The target is a glycosyl transferase family 28 C-terminal domain-containing protein from Verrucomicrobiota.

Target sequence: MEPPWRVLYMINSGRAAAPVLVQRLAAANETQLTVTVGHDEKLRRSIESICAASARRFEIVGWTNELPQLLARHHLLISKAGGATVQEAIAAKCPMILNQIVPGQEEGNAQLVVETNCGRVSLSQDEVIRAVSDATSDRGKLLQEWSADIAKISRPAAALEIAQFLLAN

Starting binder: SPIKRVFRAFPGEVLIAVRIIFPLTLERTSDEKDKRDVERDANAYFEAMAKGDDYDVEEAEEKLEKALRTMKRVLRKLQ

Computed backbone of the complex, before any changes:
């Protein structure tokens, strides 16, 4: 891994506060930001306005069905602790900053990430910015440590077994 | 059902598995209508799984089952 640090921010909750975080991430040293907005056109326009006013341009992505490919070209994911998202990031060996946890549903996903050292929970914007700075410091030493630990729990053989099960039933 | 139980227990692993099945299904068929049906139904499932605040596990489960029915139908025609 080498700079610029490719950071993917998937805006899938907390949308009212997301533009301020995008503005702060766009200013992060040695980073290249990508932001996903899904189908939310009001959010897209807000993020586009921030991009136009930013000293540095960043990529804005709508909805995509190629999330594995998107994750594979980034060094770090910022997202809520969705179970599908966490598993896709693990499959892509992409370290995570979990910036939101839906109570009652997502605590186990966040616990998995922390316990297996695949990233960090950062529930405030200041914490997210600090986590990005920590992850990219020292030529990305922490990103490399997280990525190596993700490789220990990535299970491509299990995915094939499940694929065979789904097709057989 | 067996599929519903696996989806509820391992939704991320099921998603990864469908992302394996989907391109294999498209690669195996040359029928353009079948390709469109597979793309429509698989993408509806992927979109349901990608919803943040609007995620609905019952919607995702229903779309998973439809996507699997469509892909199985296409794959079985080729046997």
């Amino acid at each position: 891994m080498e700079p610029p640090w490719r950071v993917l921010y998937m805006i899938n909750s907390g949308r009212a506060a997301a533009p301020v975080l995008v503005q702060r991430l766009a200013a992060a040293n040695e980073t290249q930001l990508t932001v996903t907005v899904g189908h939310d056109e009001k959010l897209r326009r807000s993020i586009e306005s921030i991009c136009a006013a930013s000293a540095r341009r960043f990529e804005i992505v709508g909805w995509t069905n190629e999330l594995p490919q998107l994750l594979a070209r980034h060094h770090l994911l910022i997202s809520k602790a969705g179970g599908a998202t966490v598993q896709e990031a693990i499959a892509a060996k992409c370290p995570m900053i979990l910036n939101q946890i839906v109570p009652g549903q997502e605590e186990g996903n966040a616990q998995l990430v922390v316990e297996t050292n695949c990233g960090r929970v950062s529930l405030s914007q200041d914490e997210v910015i600090r986590a990005v700075s920590d992850a990219t410091s020292d030529r990305g030493k922490l990103l490399q440590e997280w990525s190596a630990d993700i490789a220990k729990i990535s299970r491509p053989a299990a995915a094939l077994e499940i694929a065979q099960f789904l097709l057989a039933n | 059902s067996p599929i519903k139980r696996v989806f509820r227990a391992f939704p991320g692993e099921v998603l990864i598995a469908v992302r394996i099945i989907f391109p294999l299904t498209l690669e195996r068929t040359s029928d353009e209508k079948d390709k469109r049906d597979v793309e429509r139904d698989a993408n509806a499932y992927f979109e349901a799984m990608a919803k943040g605040d609007d995620y609905d596990v019952e919607e995702a489960e229903e779309k998973l089952e439809k996507a699997l029915r469509t892909m199985k139908r296409v794959l079985r025609k080729l046997q």

All structures and binding effects here are computed rather than measured, so they could be mistaken.

Would you expect P23R/D54E to destabilise the binder–target complex? The starting binder has no reliable placement on the target, so the contacts of P23 and D54 are unknown. No, the complex is predicted to be stabilised, and this mutant becomes the running best. R23 just grazes target Q69, and E54 grazes target V102 and Q105. Such light contacts explain little. Removing a proline may steady the binder's second helix, but neither change is tested alone.

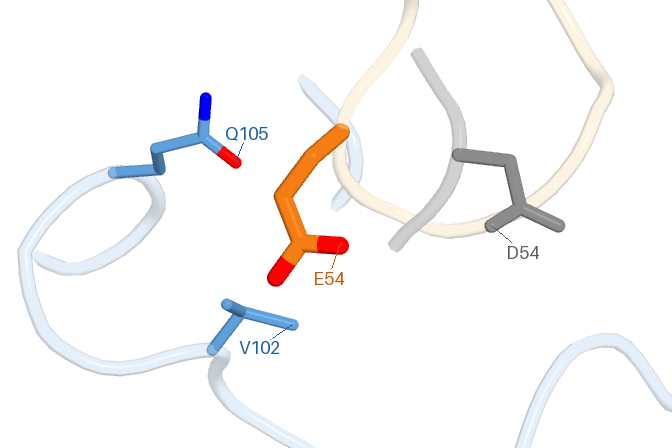
D54E beside target V102 and Q105, with the earlier binder overlaid on the mutant's pose; old side chains are gray, new ones orange and target residues blue. The close-ups each come from a single predicted structure, whose polar contacts are dashed; the text counts only contacts that most of the models share.

True or false: P2Q/A17L strengthens binding to the target. Binder P2 rests on target F165, and A17 sits against target I162 and A163. False; predicted binding gets much weaker, and the mutant has no dependable pose. Leucine may be too bulky for the alanine's place against the target helix, though losing the proline could also matter.

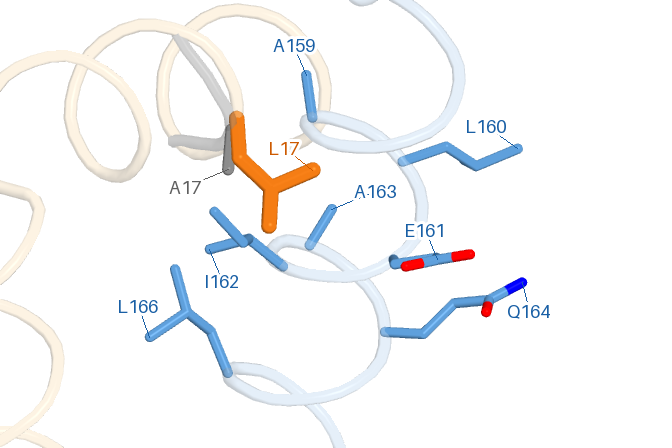
A17L overlaid on the earlier design's pose, with target A159 through Q164 and L166.

Does the L15F/L68A mutant show enhanced affinity over the running best? Binder L15, in the second helix, lies against target E88, while L68, in the fourth, meets target L166. No, predicted affinity is greatly diminished, and again no trustworthy pose emerges. The aromatic ring may crowd the interface, or the alanine may leave a hydrophobic contact unfilled.

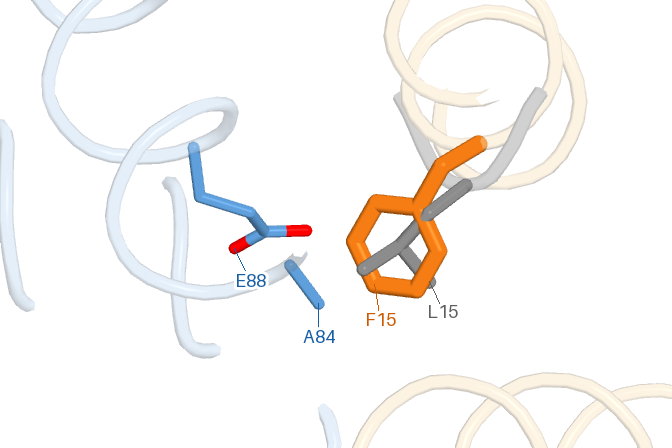
L15F with target A84 and E88.

What happens to affinity when N43D is introduced into the binder? N43, in the third helix, touches target W63 and N65 and hydrogen-bonds to N65. Predicted affinity rises, and the change is kept. D43 makes the same contacts, so they don't explain the gain. Aspartate has nearly the shape of asparagine, and its charged carboxylate may simply be a better hydrogen-bond acceptor for this target loop.

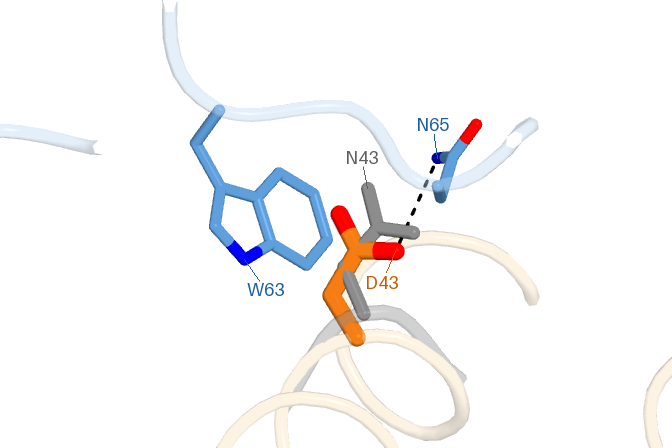
N43D with target W63 and N65.

Does D43N/M49P strengthen binding to the target? Binder D43 holds target W63 and N65, and M49 only brushes target A84. No, predicted binding gets far weaker. N43 keeps the hydrogen bond and the W63 contact but no longer packs against N65. P49 still brushes A84, while binder I16 loses target A91. Undoing the previous gain probably costs something, and a proline in the third helix probably adds to the damage by disrupting its backbone.

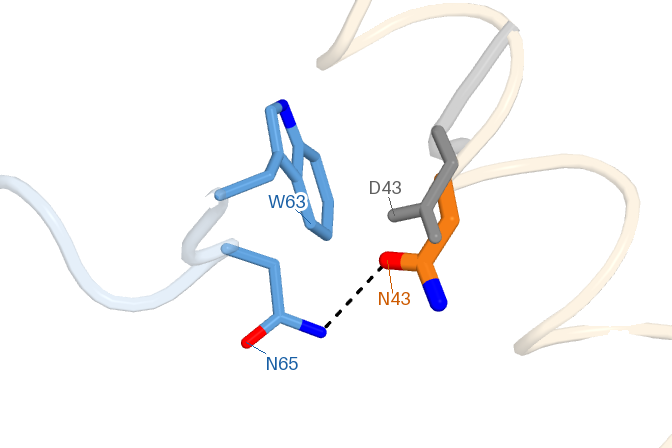
D43N with target W63 and N65.

Is the L15T/D53S mutant a stronger binder than the running best? Binder L15 now touches target A84 and E88, and D53, in a loop, leans on target Q105. No, it is predicted to be weaker. T15 keeps only A84, while S53 retains Q105 and adds a backbone hydrogen bond to target E106. Elsewhere, binder E13 and M49 settle against target Q87 and A84, but binder I16 and D43 lose packing with target A91 and N65. With so much shifting, neither change can be singled out.

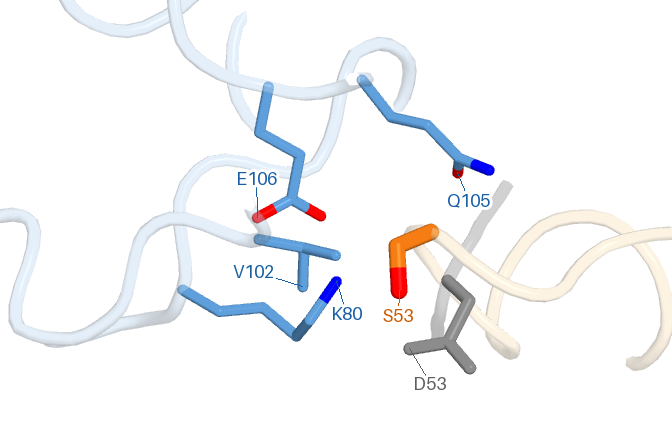
D53S with target K80, V102, Q105 and E106.

Would you expect D43P/K72Q to destabilise the complex? Binder D43 sits on target W63 and N65. K72 lies along target L167 and hydrogen-bonds to the backbone of target L166 and N169. Yes, the complex is predicted to be severely destabilised. Q72 still bonds to the target backbone, now at L166 and L167, but P43 loses both W63 and the hydrogen bond to N65. Binder I16 and F22 also lose contacts, although D53, E54 and L75 gain some. Proline is a plausible culprit, since it strains a helix and has no polar side chain to offer N65.

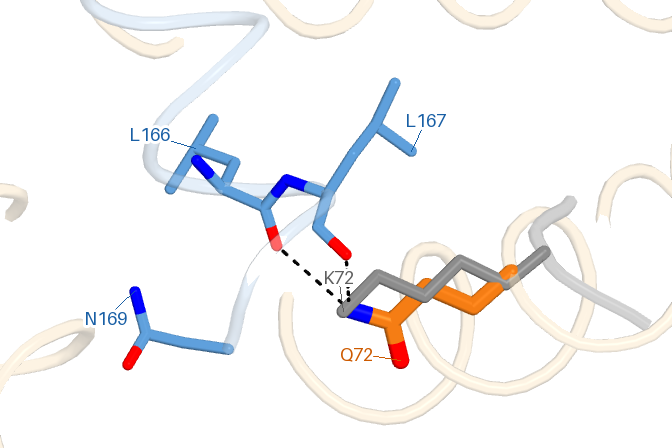
K72Q with target L166, L167 and N169.

True or false: I3N/D53S strengthens binding. Binder I3 nestles against target L166 and N169, and D53 against target Q105. False; binding is predicted to weaken. N3 keeps both neighbours, S53 shifts to target E106, and binder E54 takes up Q105. A polar asparagine may be a poor partner for leucine, but D53S has now appeared in two weaker mutants and is also a suspect.

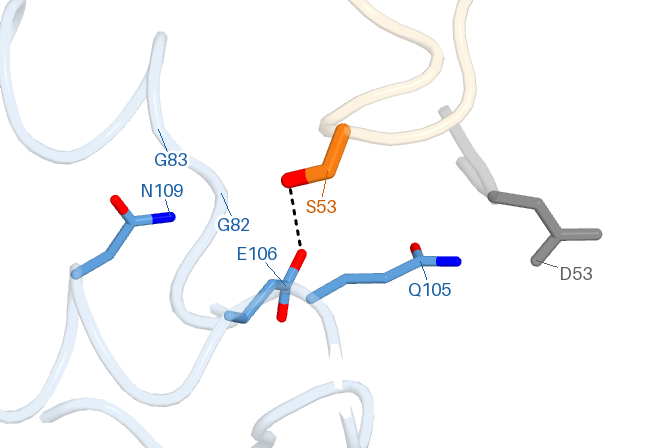
D53S with target G82, G83, Q105, E106 and N109, the earlier binder overlaid on the mutant's pose.

Does the V18I/D53E mutant show enhanced affinity over the running best? Binder V18 hardly reaches target L166, and D53 contacts target Q105. No, modelled affinity is sharply diminished. Yet I18 now presses on L166, E53 adds a hydrogen bond to target N109, and binder E54 gains Q105. Meanwhile, binder D43 loses target W63. The two larger side chains may nudge the binder out of position, giving up a valuable contact for less useful ones.

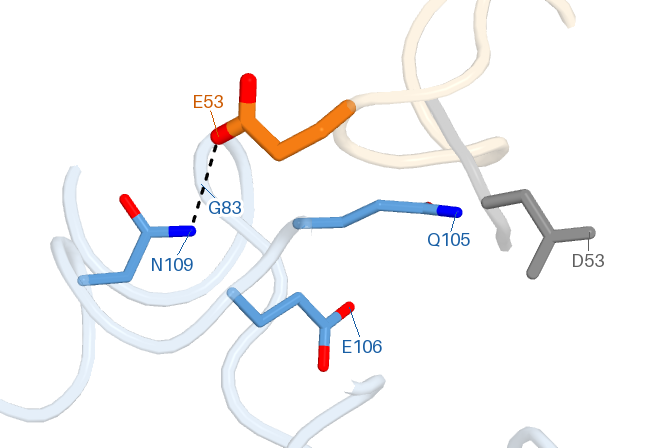
D53E with target G83, Q105, E106 and N109, the earlier binder overlaid on the mutant's pose.

What happens to affinity when K51L is introduced? K51, in the binder's third helix, has no lasting contact with the target. Computed affinity rises, and the change joins the running best. L51 only skims target K80, and binder E47 picks up target H39. Removing a positive charge near a target lysine may ease repulsion and let this helix settle closer.

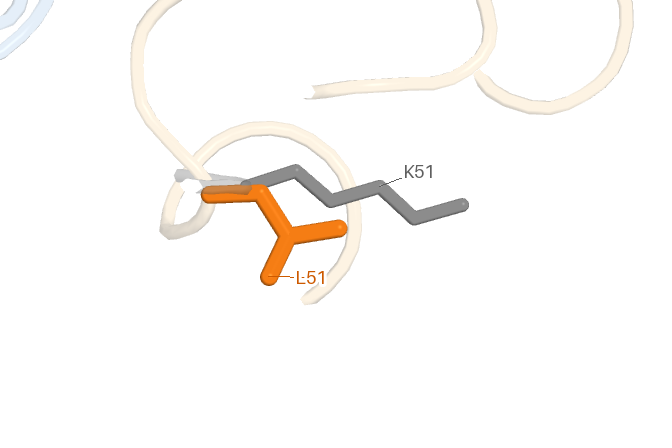
K51L, with no target residue near enough to be drawn.

Does S30T strengthen binding to the target? S30 sits in a binder loop and makes no consistent target contact. No, predicted binding stays about the same, and the running best keeps its serine. T30 makes no consistent contact either, so the extra methyl group presumably has little to act on.

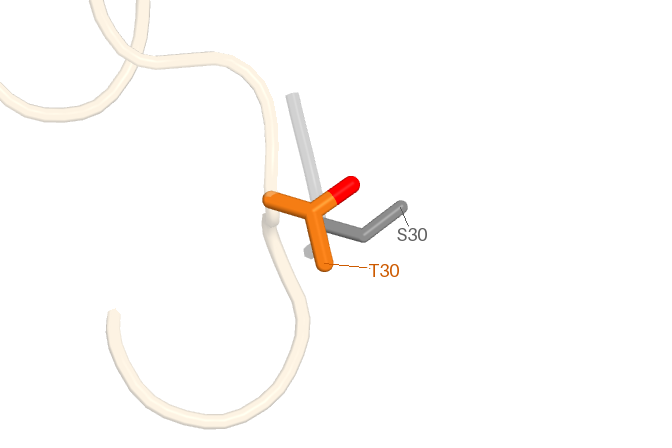
S30T, with no target residue within drawing range.

Is the I3V/E39S mutant a stronger binder than the running best? Binder I3 touches target L166 and N169, while E39 lies just within reach of target N65. No, it is predicted to be much weaker. V3 keeps both contacts, and S39 no longer reaches the target. These small differences don't account for so large a drop, though serine is less favourable than glutamate in a helix.

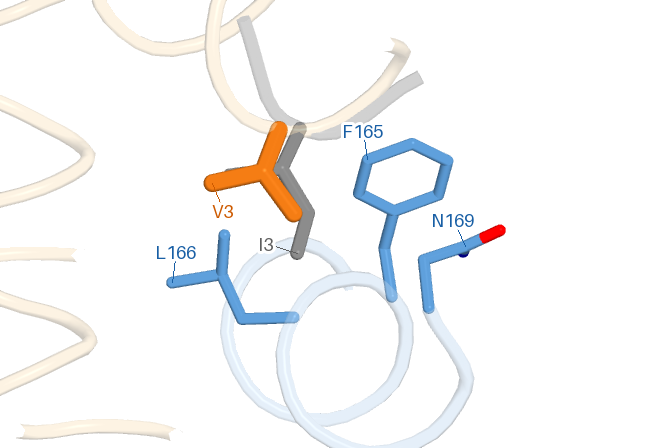
I3V with target F165, L166 and N169.

Would you expect I16M to destabilise the complex? I16, in the binder's second helix, fits against target Q87 and A91. Yes, the prediction is a large loss of stability. M16 keeps Q87 but trades A91 for target E88, and binder I20 loses target L160. This single change shows that hydrophobicity is not enough here. The compact, branched isoleucine probably seats the helix in a way that the longer, flexible methionine cannot.

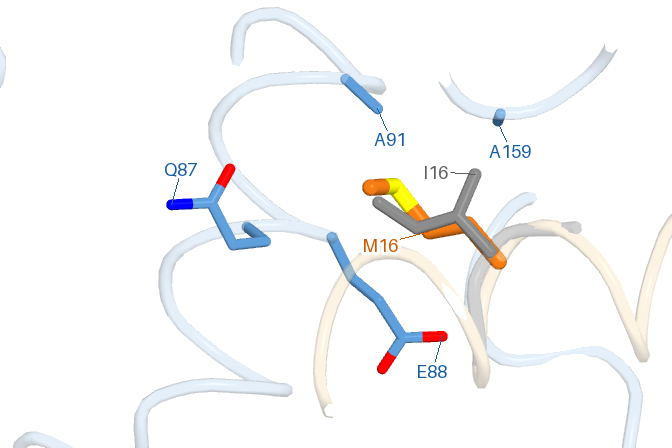
I16M with target Q87, E88, A91 and A159.

True or false: R19N/E47I strengthens binding. Binder R19 forms a salt bridge with target E88, hydrogen-bonds to the backbone of target N65 and lies against target P68. Binder E47 touches target H39 and W63. False; predicted binding collapses, leaving no credible pose. Asparagine has neither the reach nor the charge to do the arginine's jobs, which is a likely cause, although E47I may contribute.

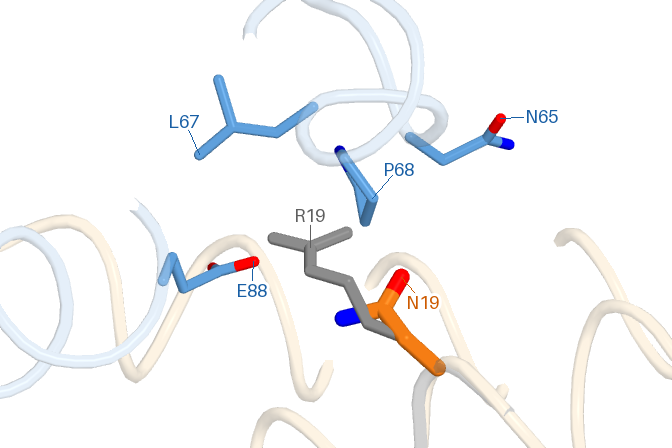
R19N overlaid on the earlier design's pose, with target N65, L67, P68 and E88.

Does the E13M/L15T mutant show enhanced affinity over the running best? Binder E13 rests against target I162, and L15 against target E88. Yes, predicted affinity is enhanced, and both changes are kept. M13 lies on target A158 and A159, and T15 on target A84. Binder I16 gains target A159, M49 gains A84, and D43 adds a hydrogen bond to target W63. Methionine plausibly suits the two alanines better than a charged glutamate would. L15T also appeared in a weaker mutant with D53S, so its own effect remains uncertain.

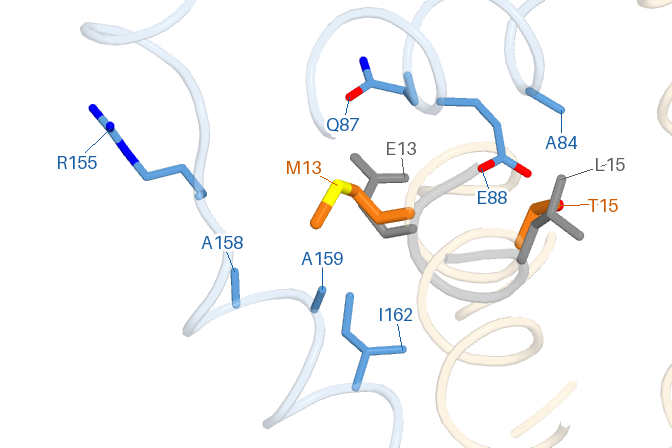
E13M/L15T with target A84, Q87, E88, R155, A158, A159 and I162.

That mutant is the best design overall. It carries E13M/L15T/P23R/N43D/K51L/D54E, has a confidently modelled interface and is predicted to bind far better than the starting binder.

Final binder: SPIKRVFRAFPGMVTIAVRIIFRLTLERTSDEKDKRDVERDADAYFEAMALGDEYDVEEAEEKLEKALRTMKRVLRKLQ

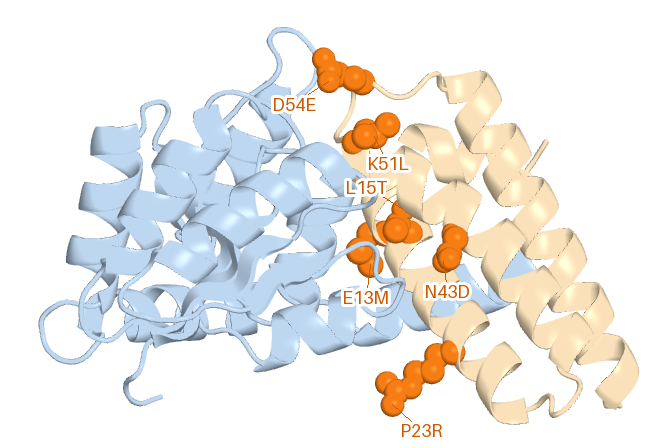
The final complex, with the target pale blue, the binder pale orange and side chains that differ from the start shown as orange spheres.

The predictions favor a closely fitted, nonpolar face against the target helix from A158 to L167. Binder M13, I16, A17, I20 and I21 supply its centre, with P2 and V6 on target F165, and I3 and L68 on target L166. Binder K72 hydrogen-bonds to the backbone near that helix's end. The best evidence that shape matters is the preference for isoleucine over methionine at binder position 16; keeping position 17 small also looks prudent.

Beside this face, the models favor specific polar partners: a long, positive R19 for target E88, and a short, acidic D43 for target W63 and N65, supported by binder F46 and E47. Near target K80, leucine does better than lysine at binder position 51, and binder E54 ends up forming a salt bridge. Binder D53 hydrogen-bonds to target G83 and N109, and looks worth keeping despite the nearby negative charge of target E106.

The predictions argue against prolines in the binder's third helix, extra bulk at positions 15, 17 and 18, and replacing I3, R19 or D53. Those warnings all come from paired changes, so they are less certain than the single-change results at positions 16, 43 and 51.